The binder covers a surface of helices and loops on a DUF4375 domain-containing protein from Alphaproteobacteria, where nonpolar side chains lie among charged ones.

Target sequence: MADPETNADDFLKDVIEPVLKDMAMDGAAAEKLLMMTACQESMGFRYRVQQGGPALSYFQVEPNTLNDLYENYLAFRPDMQALVDAYLPEELDRLEALETDDKYACAVARMIYWRVPEALPHVLDDEGLAAYAKKYWNTEQGAATAQKYLDDYRRYGPNPEPVGWA

The starting design is a helical minibinder of 68 residues: MTFEEYIALLKELEDEYGVVIGDDVDIEKGKEVSKEHPEKFAKLLEGAKEYGAGEQLQAVEATIKAAQ

Structure prediction before any mutation:
């Protein structure tokens, strides 16, 4: 159960950290990037689905983006696909899991960023991480700005930040 | 090479040789180890191209270039 006013600390601890560590894809910069993405995309964990929009999860992954990840990246890397699919509940299809299972959504989101060929900015470079999210998650066509990612992270993210990020 | 083998190679480099491949790579340390173990870095490059995150691939390429 999500309590919107306290979800950032719990989301980091219960979802982002354990999922990324399990996938061997962890790191402070990656954790902050995913937190920053979720904060902006869900307006501080207020929703996983918006009326009229196709995007799903706190990360707002579109069905076409999920399909592209499987068809054009994971299909050629079965052991990496298995890392994501370990979070896919047997009774749910991928879109159902993306909408309702925060750990599956996190594994998907991490893999989307993992696929990006550009290195992450340093964990202490908040402006750089915000620009990275704008460039690779929201893209030039999206409505959000890099500043919006930064502002929403500062507003909704964990406060204080984890010691391991410093 | 499999993803698990790639991850194991990264861990070996860190645990046995003190080389961390990523954002905070020590290029001089990596250069030394790359020169002593060129076959490990050739495999690492192959693995990073197939399975690596962007920062891992960039770090491996920079390390190999510095060792040339």

All structures and effects described here are computed, and none has been confirmed by experiment. Each variant is made from the incumbent, the best design so far, and compared with it.

## Positions 23 and 55

How is recognition of the target affected by D to P at position 23 together with E to S at position 55? The binder's loop residue D23 grazes target L120, and its E55, in helix 4, rests on target A119.

Predicted recognition suffers greatly, and no reliable binding mode emerges. Proline may distort the loop or serine may be too short, but the effects cannot be separated.

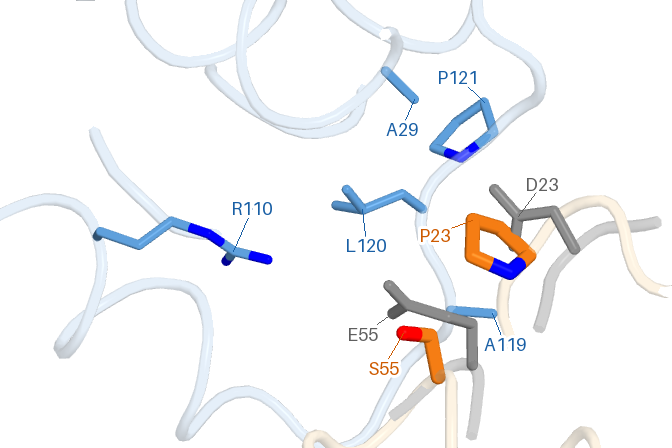
D to P at position 23 and E to S at position 55, with old side chains gray, new ones orange, and target A29, R110, A119 and L120 blue. Each close-up shows one of several predicted models, with close polar atoms joined by dashes; the discussion ignores those that don't recur across predictions.

## Position 58

Would a variant with Q to L at position 58 outcompete the incumbent? This helix 4 glutamine only brushes target P117, E118 and A119.

No, it is predicted to lose badly, with no dependable placement on the target. Such light contacts do not explain so large a loss.

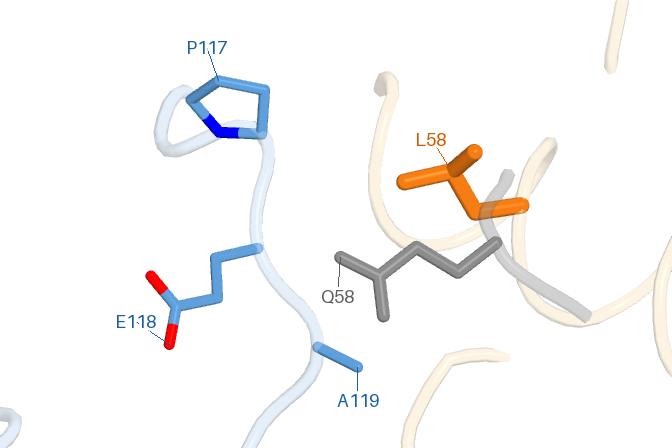
Q to L at position 58, beside target P117, E118 and A119.

## Position 14

Does E to R at position 14 make the association less stable? This helix 1 glutamate has no lasting contact with the target.

No, the modelled association becomes more stable, and this variant becomes the incumbent. The arginine forms a salt bridge with target D26, lies against target K21 and hydrogen bonds to its backbone. A positive charge probably suits this spot beside an aspartate. The binder also shifts, bringing its L10 and K11 onto target A24 and its K11 to the backbone of target D22, while giving up contacts with target M25 and R77.

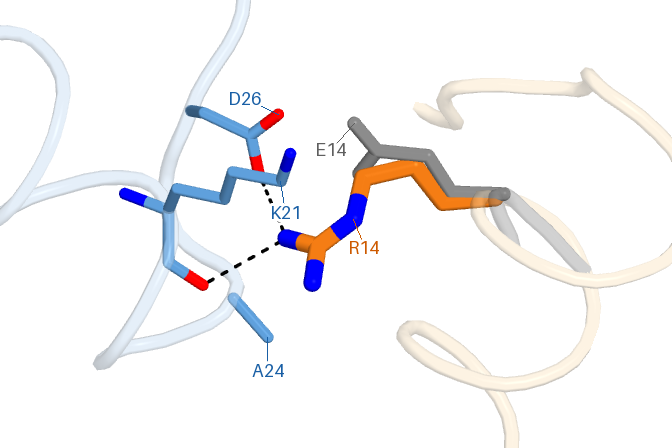
E to R at position 14, with the old binder laid onto the new pose, near target K21, A24 and D26.

## Positions 4 and 15

Do E to W at position 4 and D to Q at position 15 render the binder less effective? In helix 1, its E4 sits near the like charge of target D79, while its D15 has no steady partner.

No, predicted binding is about equally effective, so the incumbent stays. The tryptophan meets target D79 and L83 and hydrogen bonds to D79, while the glutamine finds no partner. Both mutations may be neutral, or their effects may cancel.

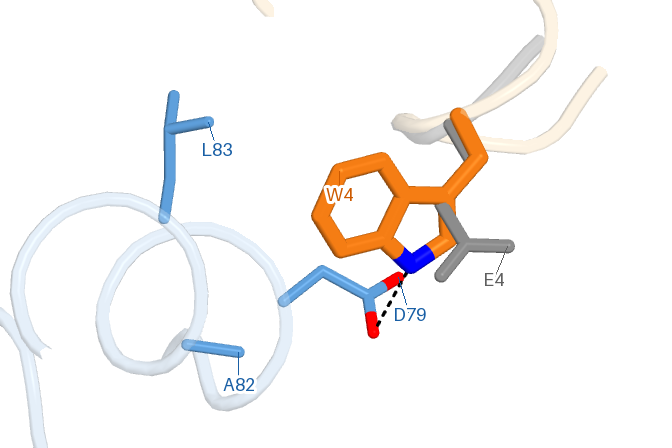
E to W at position 4, beside target D79, A82 and L83.

## Positions 14 and 23

What happens to recognition with R to W at position 14 and D to I at position 23? Binder R14 engages target K21 and D26, and binder D23 now touches target A29 and hydrogen bonds to its backbone.

Computed recognition falls sharply, leaving no trustworthy pose. Losing the arginine's salt bridge is a plausible cause, though the isoleucine may contribute.

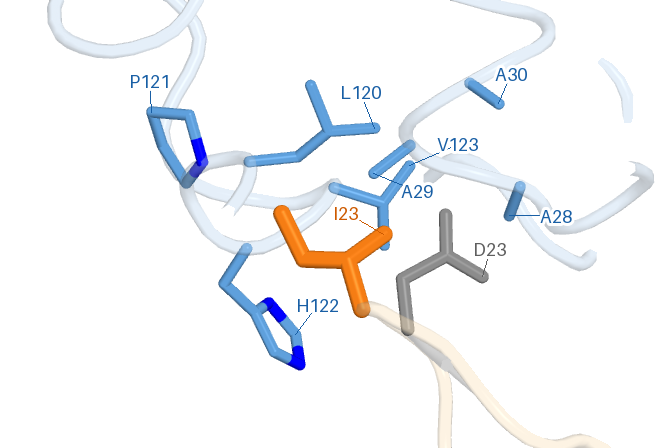
D to I at position 23, laid onto the earlier design's pose, near target A29, L120 and V123.

## Position 55

Would E to Y at position 55 let the variant outcompete the incumbent? The glutamate now forms a salt bridge with target R110, rests on target A119 and L120, and hydrogen bonds to the L120 backbone.

No, it is expected to lose. Tyrosine hydrogen bonds to target R110 and still touches L120, but the salt bridge and backbone bond are gone, as is a backbone hydrogen bond between binder Y51 and target W114. A neutral hydroxyl seems only a partial substitute for a carboxylate.

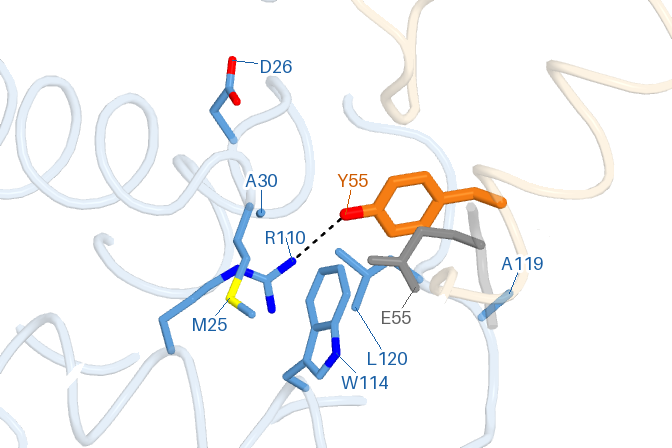
E to Y at position 55, near target R110, W114, A119 and L120.

## Position 55 again

Does E to Q at position 55 destabilise the association? An amide replaces the carboxylate that links target R110 and the L120 backbone.

Yes, the predicted association is far less stable. Glutamine keeps only the contact with target A119, and binder Y51 again loses its bond to target W114. Since the side chains are nearly the same size, the negative charge probably matters.

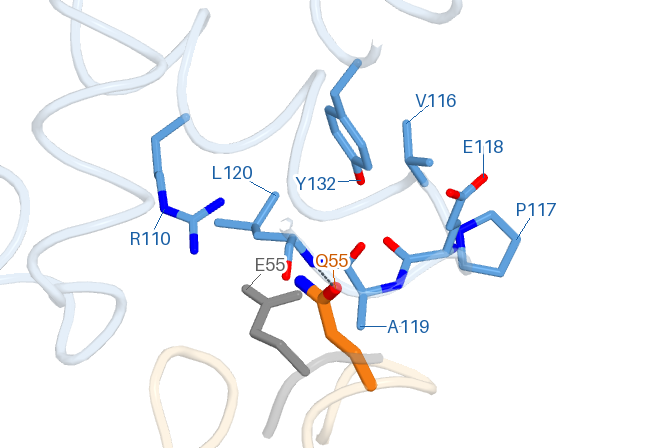
E to Q at position 55, near target R110, A119 and L120.

## Position 15

Does D to T at position 15 make the binder less effective? The aspartate makes no consistent contact with the target.

Yes, it is predicted to be much less effective, with no convincing pose. The contacts offer no explanation, although a beta-branched threonine might unsettle helix 1.

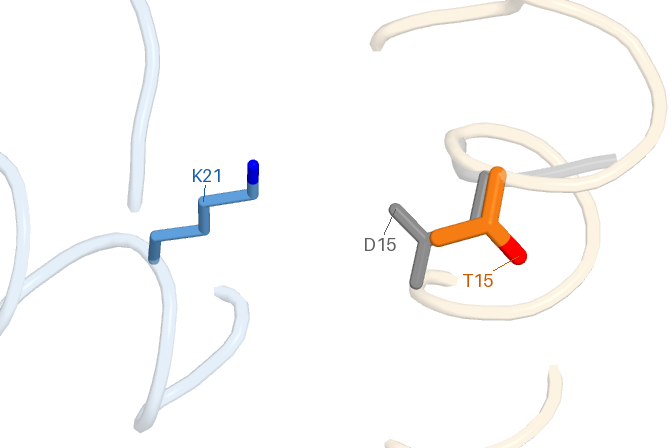
D to T at position 15, laid onto the earlier design's pose, near target K21.

## Position 10

Could you help me understand how L to W at position 10 affects recognition? This helix 1 leucine leans on target A24.

Modelled recognition looks essentially the same, and the incumbent keeps its leucine. Tryptophan touches the same alanine, so its extra bulk appears to fit without finding a new partner.

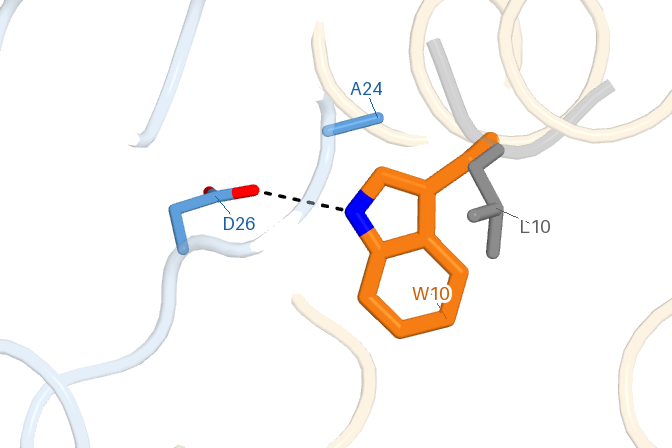
L to W at position 10, beside target A24 and D26.

## Valine at position 14

Would a variant carrying R to V at position 14 beat the incumbent to the target? The arginine reaches both target D26 and the backbone of target K21.

No, it would be expected to lose by a wide margin, and its placement is uncertain. Valine is short and uncharged, so it presumably cannot replace either polar interaction.

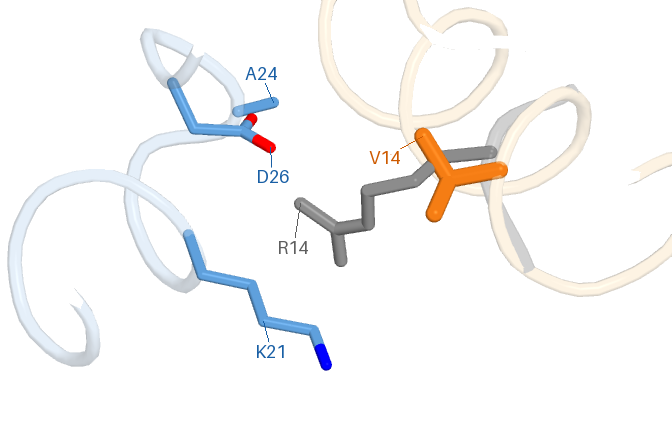
R to V at position 14, laid onto the earlier design's pose, near target K21, A24 and D26.

## Position 56

Is the association less stable with Q to M at position 56? This helix 4 glutamine lies against target W114.

Yes, computed stability drops steeply, and no clear binding mode remains. Methionine often suits aromatic neighbours, so the contact alone does not explain this result.

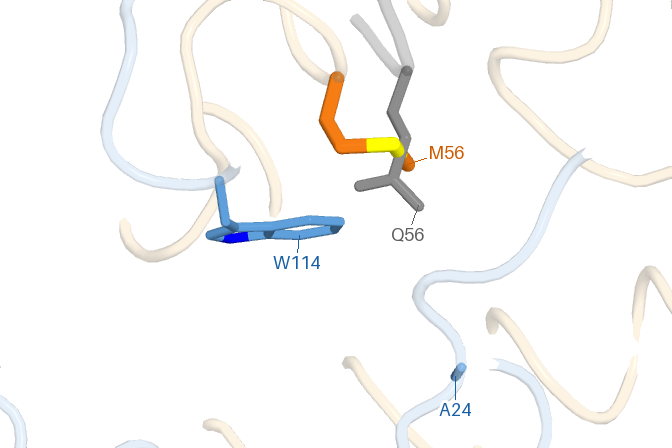
Q to M at position 56, near target A24 and W114.

## Glycine at position 14

Does R to G at position 14 leave the binder less effective? The mutation removes the side chain that meets target K21 and D26.

Yes, it is far less effective in the prediction, which cannot place it reliably. Glycine may loosen the helix, but the similar result with valine points to the missing arginine.

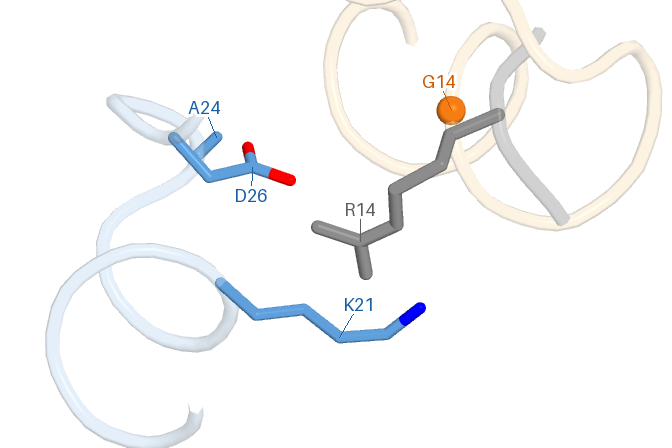
R to G at position 14, near target K21, A24 and D26.

## Position 23

What does D to A at position 23 do to recognition? The loop aspartate touches target A29 and hydrogen bonds to its backbone.

Predicted recognition improves greatly, and the mutation is carried forward. Alanine settles against target L120, while neighbouring binder D24 gains hydrogen bonds to the backbones of target A29 and V123 and rests on V123. The small nonpolar residue probably suits the leucine and leaves the next aspartate room to engage.

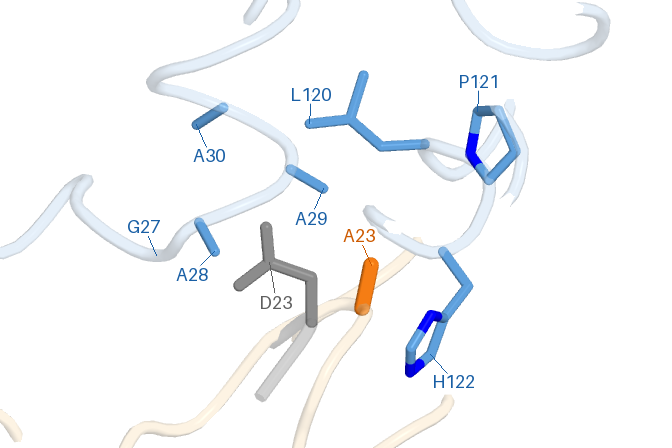
D to A at position 23, near target A28, A29, L120 and H122.

## Positions 11 and 55

Would K to Y at position 11 with E to I at position 55 outcompete the incumbent? Binder K11 touches target D22 and A24 and hydrogen bonds to the D22 backbone. Binder E55 engages target R110, A119 and L120.

No, the variant is predicted to lose heavily and has no credible pose. The earlier mutations at position 55 make the lost carboxylate a likely cause, while the tyrosine's own effect is unknown.

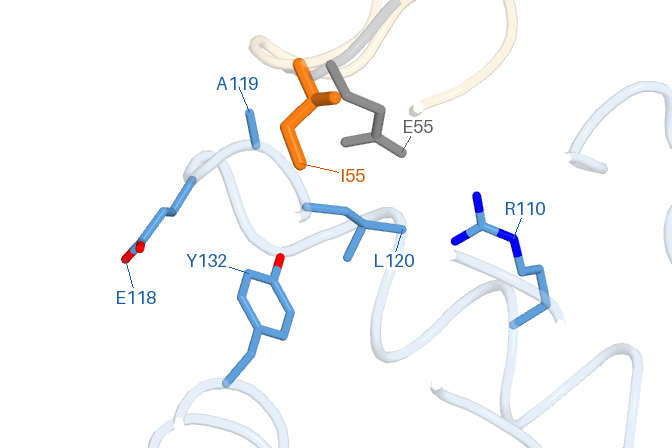
E to I at position 55, laid onto the earlier design's pose, near target R110, A119 and L120.

## Positions 4 and 54

Do E to F at position 4 and G to P at position 54 weaken the association? Binder E4 currently has no steady contact, and binder G54 skims target P117 and A119.

No, the modelled association becomes more stable, and both mutations join the incumbent. Phenylalanine rests on target D79, and proline fits against target P117, E118 and A119. Binder K11 gains a salt bridge with target D22, and binder D24 a hydrogen bond to the backbone of target A28. Proline may also steady the start of helix 4, but neither mutation can be credited alone.

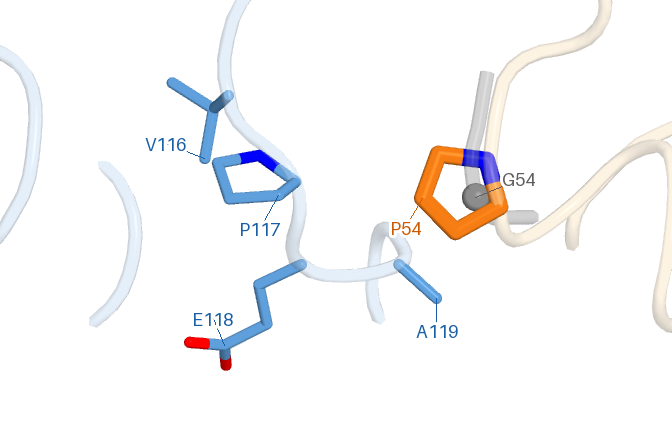
G to P at position 54, beside target P117, E118 and A119.

## Position 24

Does D to V at position 24 render the binder less effective? This loop aspartate hydrogen bonds to the backbones of target A28, A29 and V123 and also touches target H122.

Yes, predicted binding is much less effective. Valine contacts target H122, V123 and W165, but its side chain cannot hydrogen bond, and binder K11 loses its salt bridge with target D22. Nonpolar contact apparently cannot replace the bonds to the backbone.

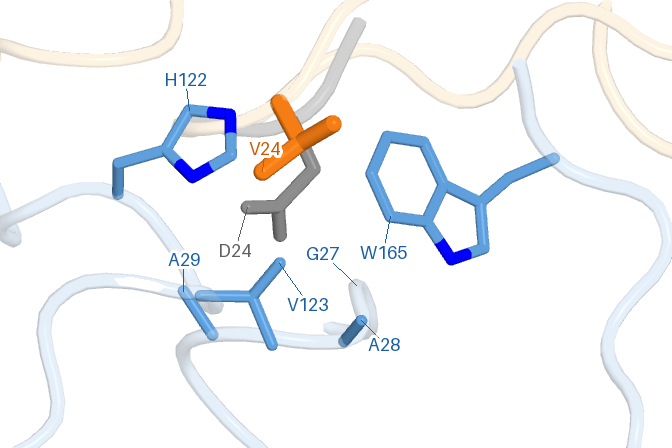
D to V at position 24, near target A28, A29, H122, V123 and W165.

## Position 53

How does recognition respond to A to D at position 53? This loop alanine sits against target W114.

Computed recognition suffers severely. The aspartate keeps that contact and forms a salt bridge with target R110, and binder Q56 gains a hydrogen bond to the backbone of target A24. However, binder D24 loses its bond to target V123. The new charge may be costly to bury, or may compete with binder E55 for the same arginine.

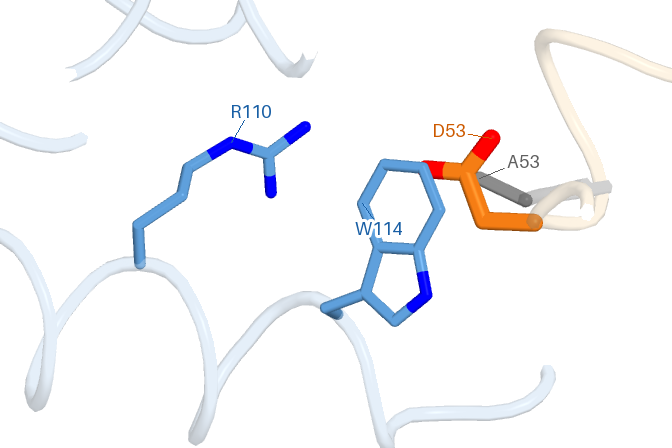
A to D at position 53, beside target R110 and W114.

## Position 7

Would a variant with I to V at position 7 outcompete the incumbent? This helix 1 isoleucine touches target A24.

Plausibly not, as the two are predicted to be evenly matched, and isoleucine stays. Valine reaches the same alanine, suggesting that the extra carbon adds little.

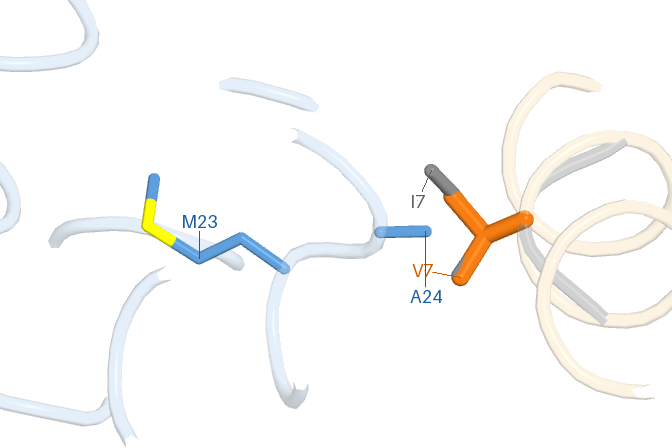
I to V at position 7, beside target M23 and A24.

## Positions 3 and 24

Do F to I at position 3 and D to V at position 24 make the association less stable? Binder F3 nestles against target D79, M80 and L83, while binder D24 bonds to the backbones of target A28, A29 and V123.

Yes, the predicted association is far less stable, with no reliable pose. The valine is very damaging by itself, so the isoleucine's share cannot be judged.

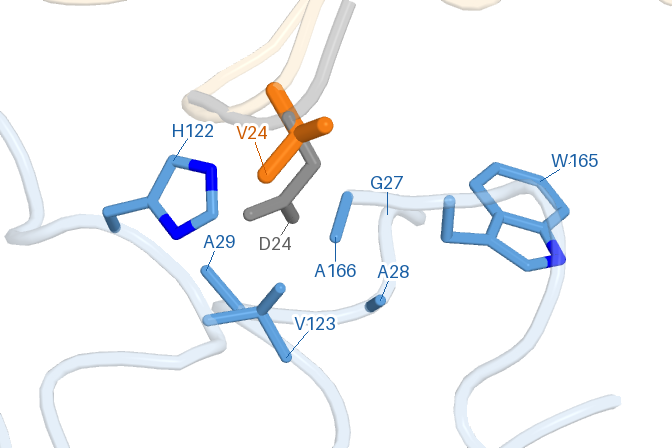
D to V at position 24, near target A28, A29, H122 and V123.

## The design and its target

The best design overall is predicted to bind far better than the start. It carries E to F at position 4, E to R at position 14, D to A at position 23 and G to P at position 54.

Its sequence: MTFFEYIALLKELRDEYGVVIGADVDIEKGKEVSKEHPEKFAKLLEGAKEYGAPEQLQAVEATIKAAQ

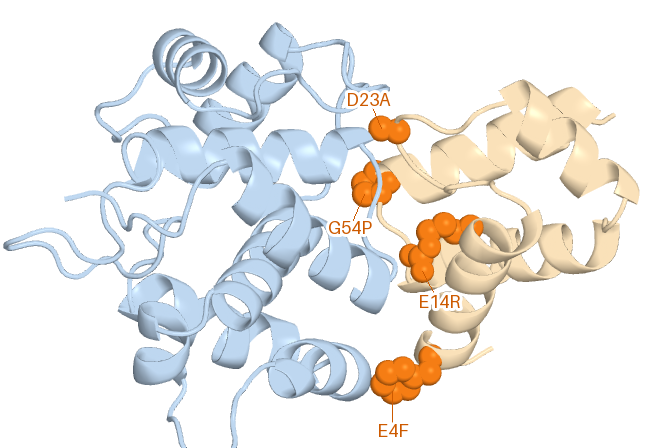
The whole final complex, with the target pale blue, the binder pale orange and side chains that differ from the start as orange spheres.

The predictions favor three charged anchors on the binder: arginine at 14 for target D26 and the K21 backbone, aspartate at 24 for the backbones of target A28, A29 and V123, and glutamate at 55 for target R110 and the L120 backbone. Binder K11 adds a salt bridge with target D22.

Around these, they favor small alanines at 23 and 53, against target L120 and W114 respectively, and glutamine at 56, also against W114. Phenylalanine at 4 and proline at 54 are favored as a pair, while binder F3 covers target D79, M80 and L83. Positions 7 and 10 each tolerate another nonpolar side chain over target A24.

The predictions argue against trading the anchors for neutral residues, or adding a negative charge at 53 even though it forms a salt bridge. They also disfavor threonine at 15, methionine at 56 and leucine at 58, so a position with little visible contact is not necessarily free to change.